The target is a pectinesterase inhibitor domain-containing protein from Brassicaceae, and the sequence used may be just one domain of it. The binding site is largely helical, with many hydrophobic side chains and some polar ones among them.

Target sequence: MEFFVSVVILSGLVLAPTNNAASKTINVKGIVETILKSKKYASSTEPALRTCVKLYDNAYGSLKEALMNVKSSNYKSANMHLSAALDEPGICQNGFKEKHAKSPVTNENNVSFQKILIPLAFTNML

The starting design is a three-helix minibinder of 63 residues: MLRRRLRELAELSGGSKEALEALREELRRDFEELKARFDPADAPLLAFLEDRFREIMEAFDEV

Co-folded model of the target and the binder:
Amino acid sequence: MEFFVSVVILSGLVLAPTNNAASKTINVKGIVETILKSKKYASSTEPALRTCVKLYDNAYGSLKEALMNVKSSNYKSANMHLSAALDEPGICQNGFKEKHAKSPVTNENNVSFQKILIPLAFTNML
Amino acid sequence: MLRRRLRELAELSGGSKEALEALREELRRDFEELKARFDPADAPLLAFLEDRFREIMEAFDEV
């Protein structure tokens, strides 16, 4: 009984923040798509914006994999997929620096990074 | 690996420590909520988790 309860408690530490991070990545993907449709951006940054859409789509996929790993108590595998997801906001942000342009999604990338880092940190201790 | 990711967060934040401290506090809050769900019979597991969590918190001091 206590073993079963402990497993449920431990998985709960990672489940909610992983779901929260996944929701954030979908939200940010939508924000970037809206920017692209609005055409309110320096034309030189369009490839960086389009890359960010792909990067956030990849992050969402990795977070879904991590959720499956957490539900199976496979915290090592969850850590790997969370780490892969964590790479994407940084790559999105750096794409604008390479163009010497101000990122229109600096805050969104920062918050996404923070939200993914929470469950990643906890998988390190489990 | 965690230390590297914390340094990345700091860089993403323009070197500001506000994001790092916000993250540290959120982790601390979540861990306290977890601890409240254990009962006294779980003491050895909780002691192990507290040691592991201390390692996580120490990573913040190294950034």

All structures and binding outcomes here are computed, not measured. Each design is made from, and compared with, the best design so far, initially the starting one.

What happens when the binder has glutamate in place of Leu9, serine in place of Leu27 and histidine in place of Asp30?

Prediction: affinity is much lower, and the complex cannot be modelled reliably. Leu9 had rested on target Phe113 and Gln114, Leu27 on target Ile118, Ala121 and Phe122, and Asp30 on that same Phe122. Putting polar groups against this oily surface is probably costly, though no single substitution can be blamed.

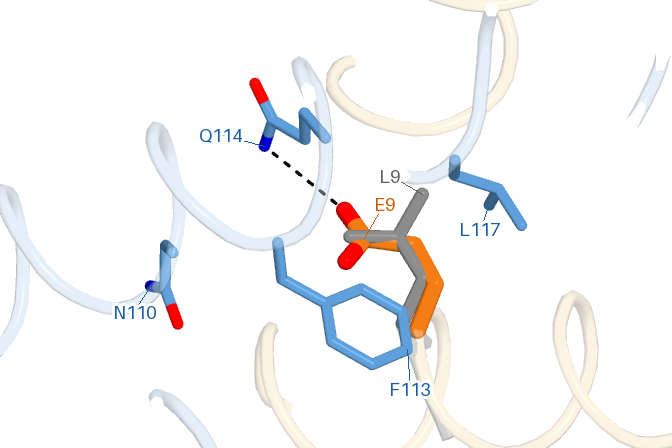
Glutamate (orange) in place of Leu9 (gray), with target Phe113, Gln114 and Leu117 in blue. Dashes in these pictures mark polar contacts in a single prediction; only those that persist from model to model count as bonds in the text.

How does the binder fare with leucine in place of Arg5, tyrosine in place of Leu12 and leucine in place of Ser13, all in helix 1?

Prediction: affinity falls steeply, with no trustworthy binding arrangement. Arg5 had hydrogen-bonded to target Ser83 and formed a salt bridge with target Asp87, neither of which a leucine side chain can do. Leu12 had lain against target Gln93 and Phe113, while Ser13 only grazed the target. Any of the substitutions could contribute.

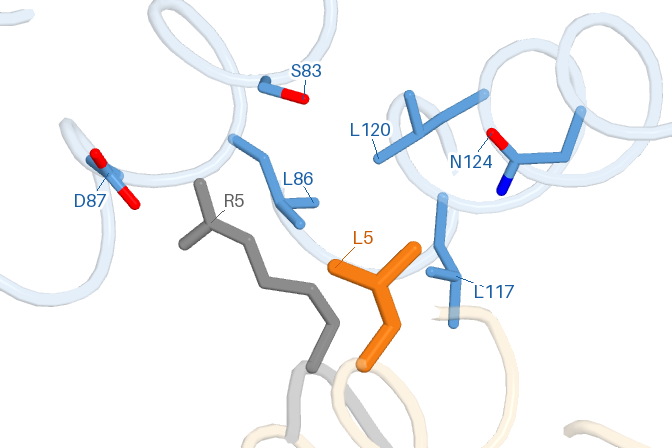
Leucine in place of Arg5, near target Ser83, Leu86 and Asp87.

What about tryptophan in place of Arg5, serine in place of Leu23 and tryptophan in place of Glu26?

Prediction: affinity is far lower, and the binder's placement is uncertain. The salt bridge is again impossible. In helix 2, serine is a small, polar stand-in for a leucine that covered target Leu117 and Ile118, and tryptophan may crowd the spot where Glu26 met target Ile118. These effects cannot be separated.

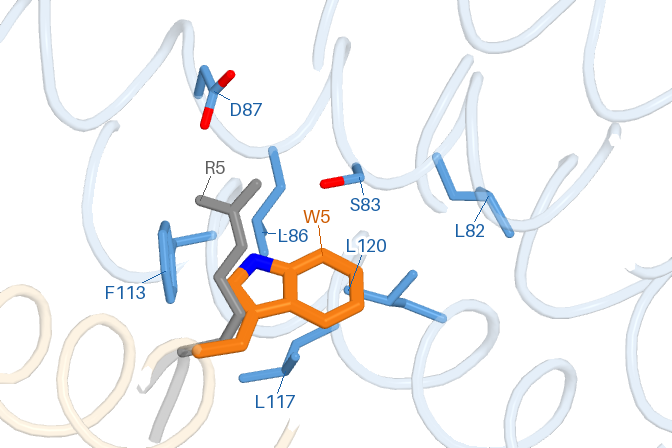
Tryptophan in place of Arg5, overlaid on the earlier pose near target Ser83, Leu86 and Asp87.

What does valine in place of Arg52, in helix 3, do?

Prediction: affinity drops sharply. Valine still touches target Met125 but loses arginine's hydrogen bond to the backbone of target Asn124. Other contacts rearrange, with binder Leu27, Asp30 and Phe31 each losing one. The position may need a long or positively charged side chain.

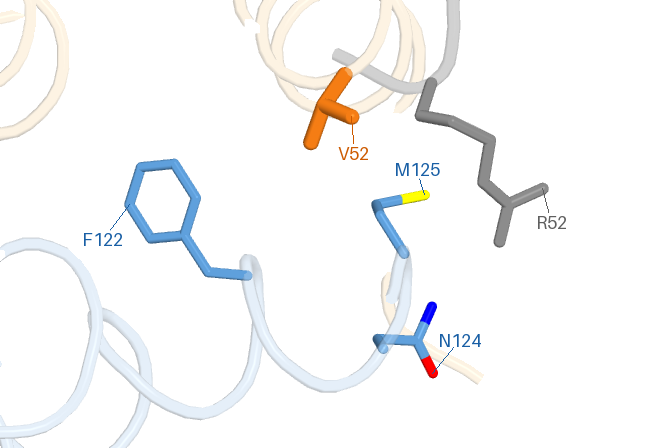
Valine in place of Arg52, beside target Asn124 and Met125.

How does a design with phenylalanine in place of Leu27, leucine in place of Phe53 and leucine in place of Ile56 compare?

Prediction: its affinity is much lower. Phe27 keeps the old leucine's partners. However, Leu53 only brushes target Met125, whereas Phe53 pressed on both it and target Phe122, and Leu56 keeps target Ala121 but lets go of Met125. Thinner packing around this methionine is a plausible cause.

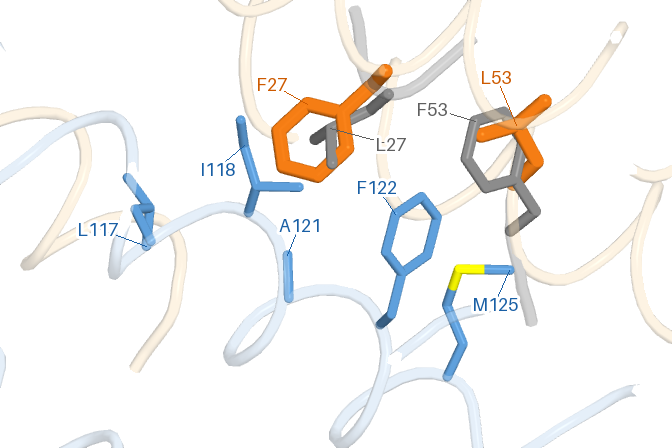
Phenylalanine in place of Leu27 and leucine in place of Phe53, near target Ile118, Phe122 and Met125.

What is the effect of isoleucine in place of Phe53 alone?

Prediction: affinity is far lower. Ile53 has no lasting contact with the target, and binder Arg37 also leaves target Ile9. Hydrophobicity alone seems insufficient here: the ring apparently supplies the reach needed to meet target Phe122 and Met125.

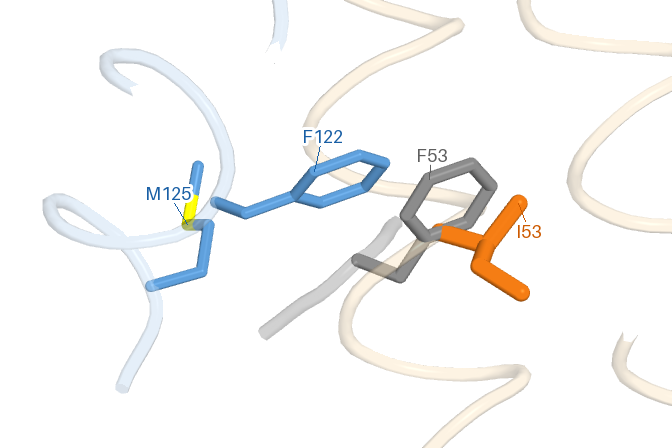
Isoleucine in place of Phe53, with target Phe122 and Met125.

What follows from valine in place of Leu12?

Prediction: affinity is lower. The shorter side chain touches target Asn110 instead of Gln93 and Phe113. Binder Leu9 gains a contact with target Leu117, but this apparently does not make up for the lost packing on the aromatic ring.

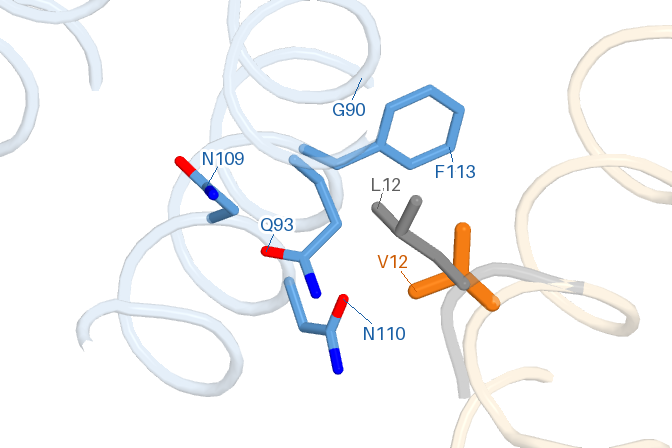
Valine in place of Leu12, near target Gln93, Asn110 and Phe113.

How does the binder respond to arginine in place of Leu2, tryptophan in place of Leu6 and valine in place of Ile56?

Prediction: affinity is greatly reduced, and no dependable complex emerges. Leu2 and Leu6 had only skimmed target Leu117, while Ile56 sat against target Ala121 and Met125. Added charge and bulk near that leucine, or the shorter side chain in helix 3, could be responsible.

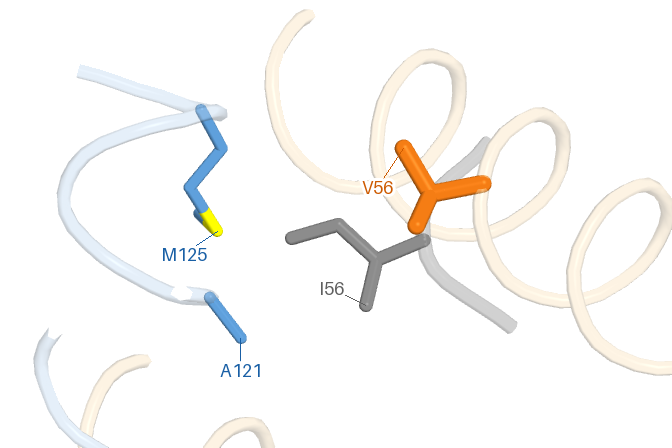
Valine in place of Ile56, overlaid on the earlier pose beside target Ala121 and Met125.

What happens with isoleucine in place of Asp30, in helix 2?

Prediction: affinity is higher. Aspartate held a negative charge against target Phe122, with only water or polar partners able to satisfy it. Isoleucine keeps that contact and adds target Leu13, probably a better chemical match for both. Binder Arg5 also gains target Leu117, while binder Leu49 loses target Leu10. This becomes the best design so far, and Ile30 is carried forward.

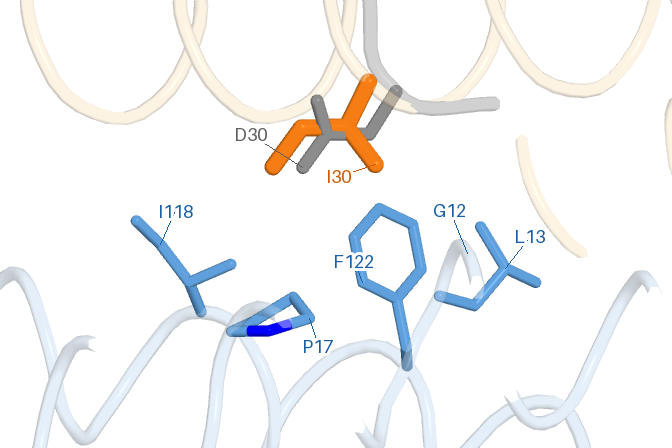
Isoleucine in place of Asp30, near target Leu13, Ile118 and Phe122.

What does glutamate in place of Pro44 do?

Prediction: affinity is about the same. Neither side chain at this helix 3 position stays in touch with the target, which likely explains the tolerance. Binder Phe38 picks up target Val5, but the substitution is not kept.

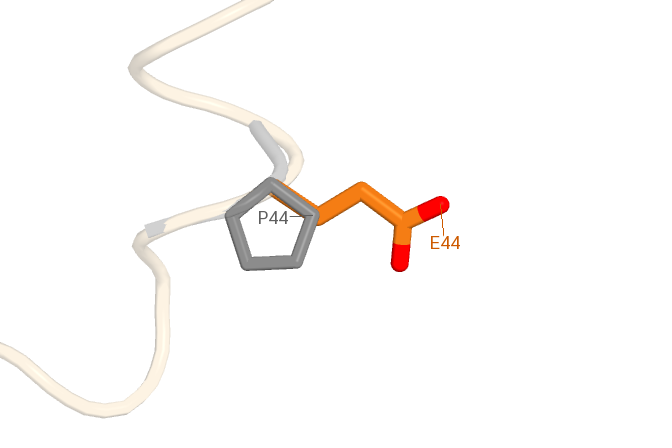
Glutamate in place of Pro44, with no target residue close enough to be drawn.

What about proline in place of Ala19, isoleucine in place of Leu45 and lysine in place of Arg52?

Prediction: affinity is essentially unchanged, and none is retained. Binder positions 19 and 45 have little or no target contact before or after. Lys52 stays against target Met125 but lacks arginine's hydrogen bonds to the backbone of target Asn124 and Met125. Set beside the valine result, this suggests that length or charge matters more than those bonds, although the accompanying substitutions blur the comparison.

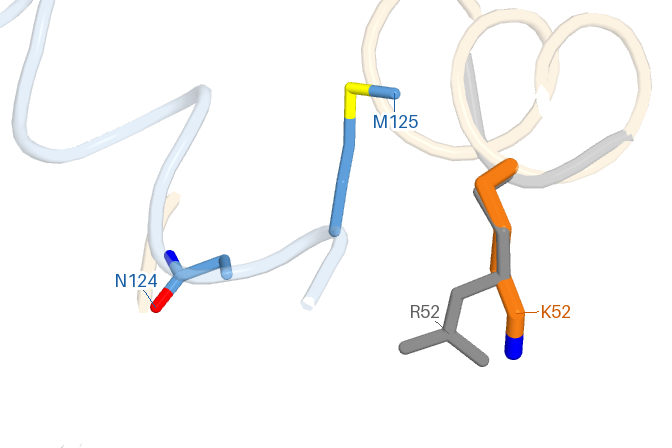
Lysine in place of Arg52, beside target Asn124 and Met125.

How does tyrosine in place of Phe38, in a binder loop, compare?

Prediction: affinity stays level. Either ring lies against target Ile9, and the added hydroxyl brings no evident benefit, despite some new packing elsewhere. Phe38 stays.

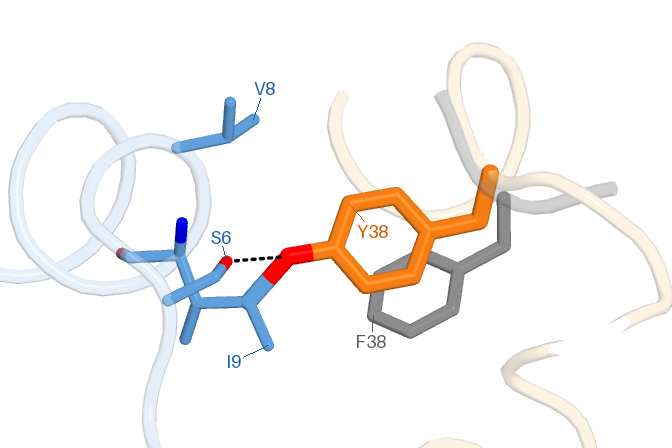
Tyrosine in place of Phe38, near target Val8 and Ile9.

What comes of threonine in place of Ala22, methionine in place of Leu27 and isoleucine in place of Leu45?

Prediction: affinity is higher. Thr22, like alanine, only grazes target Gln114. Met27 keeps target Phe122 but gives up Ile118 and Ala121, while binder Ile30 now reaches that Ile118. Ile45 settles on target Val5, a contact it lacked in its earlier appearance. Binder Leu2 and Leu23 also gain contacts, while Phe31 and Leu34 lose some. The hydrophobic face may fit better overall, but no one substitution can take the credit. All three are carried forward in the new best design so far.

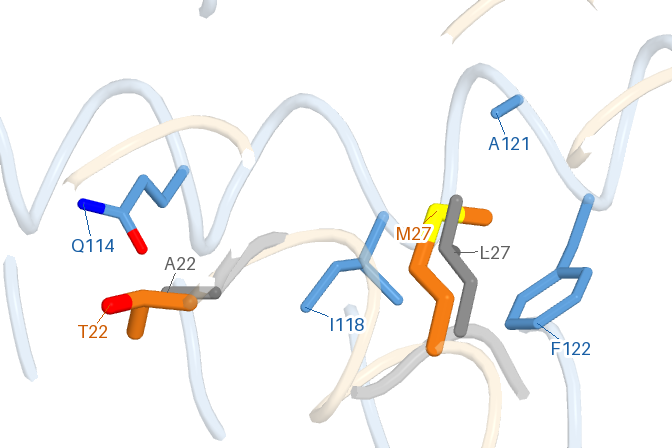
Methionine in place of Leu27 and threonine in place of Ala22, near target Gln114, Ile118 and Phe122.

What is the effect of isoleucine in place of Leu2?

Prediction: affinity hardly changes. Both isomers touch target Leu117, so the branching pattern seems unimportant here. Leu2 remains.

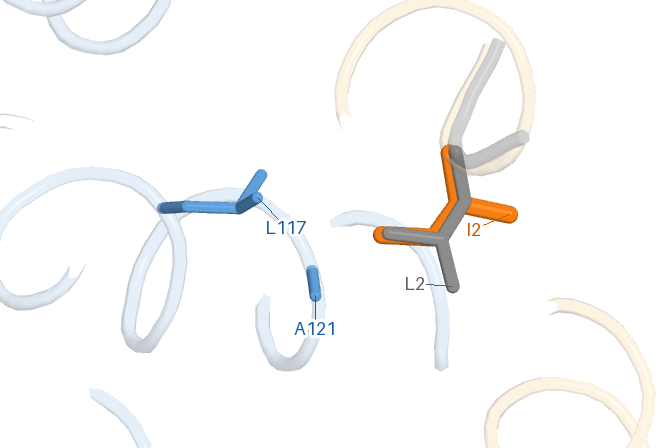
Isoleucine in place of Leu2, with target Leu117 and Ala121.

How does the binder fare with glutamine in place of Glu26?

Prediction: affinity is similar, and Glu26 stays. Both side chains rest on target Ile118, presumably through the carbon stem they share, so the charge appears to count for little.

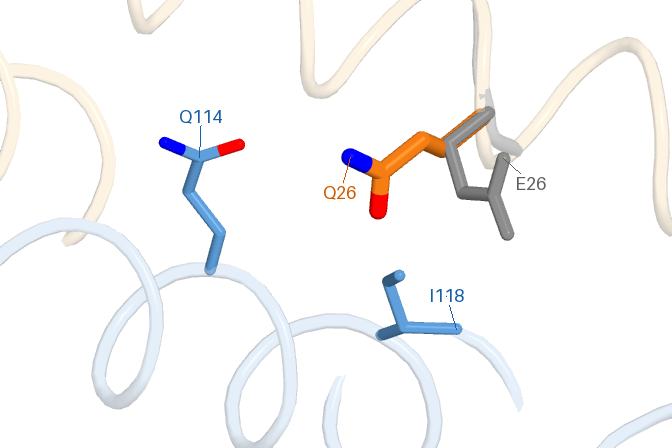
Glutamine in place of Glu26, near target Gln114 and Ile118.

And what about glutamine in place of Glu8, in helix 1?

Prediction: there is no appreciable change in affinity. The contact with target Phe113 persists with or without the charge, suggesting that removing an acid near a hydrophobic residue is not enough in itself. Glu8 is retained.

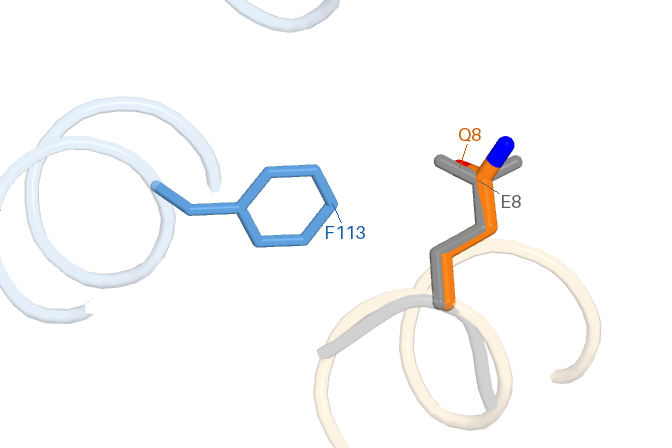
Glutamine in place of Glu8, beside target Phe113.

What does leucine in place of Met1 do?

Prediction: affinity is about the same. The binder's first residue slips off target Leu120, and binder Phe38 loses target Val8, so these contacts probably contribute little. Met1 stays.

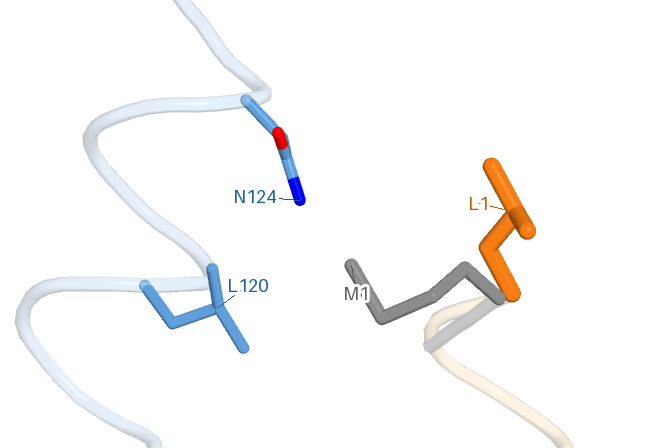
Leucine in place of Met1, near target Leu120 and Asn124.

What happens with lysine in place of Leu9, valine in place of Arg52 and histidine in place of Phe53?

Prediction: affinity is much lower, with no reliable placement of the binder. Lysine brings a charge to where Leu9 met target Phe113 and Gln114, and histidine is smaller and more polar than the ring that lay on target Phe122 and Met125. Val52, which cannot make arginine's hydrogen bonds, was already damaging alone, so the share of the other two is unknown.

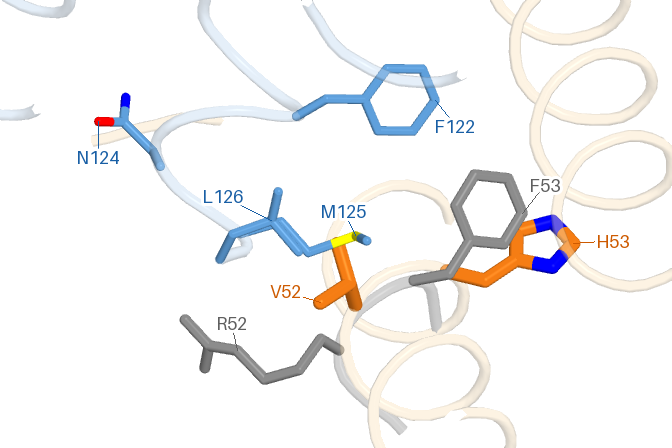
Valine in place of Arg52 and histidine in place of Phe53, overlaid on the earlier pose near target Phe122, Asn124 and Met125.

The best design overall differs from the start by Thr22, Met27, Ile30 and Ile45. Its predicted affinity is higher, and its interface is modelled with confidence.

Final sequence: MLRRRLRELAELSGGSKEALETLREEMRRIFEELKARFDPADAPILAFLEDRFREIMEAFDEV

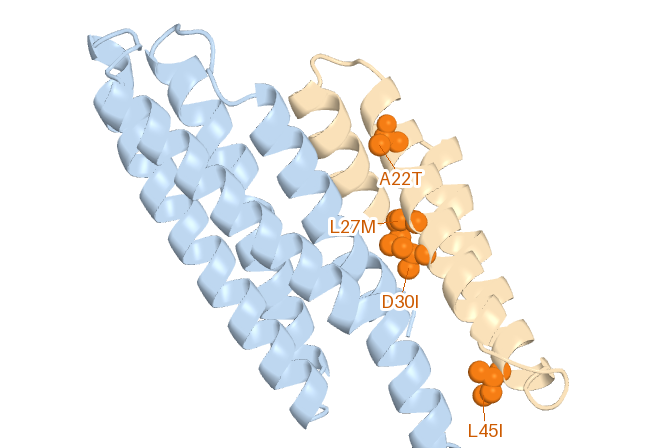
The whole final complex, with the target pale blue, the binder pale orange and the side chains that differ from the start as orange spheres.

The predictions favor a binder that covers the target's hydrophobic stretch of Phe113, Leu117, Ile118, Ala121, Phe122 and Met125 with side chains of sufficient reach. Single substitutions give the clearest guidance: binder position 53 prefers phenylalanine to isoleucine, position 12 prefers leucine to valine, and position 30 prefers isoleucine to aspartate. Position 52, next to target Asn124 and Met125, appears to need a long, positive side chain, either arginine or possibly lysine.

With less certainty, because they changed only in groups, the predictions favor hydrophobic residues at binder positions 9, 23, 27, 45 and 56, and Arg5 to pair with target Ser83 and Asp87. Binder positions 1, 2, 8, 26, 38 and 44 tolerate the substitutions tried. The things to avoid are shortening the side chains at binder positions 12, 52 and 53 and, probably, putting charged or small polar groups where leucines cover the target's oily surface.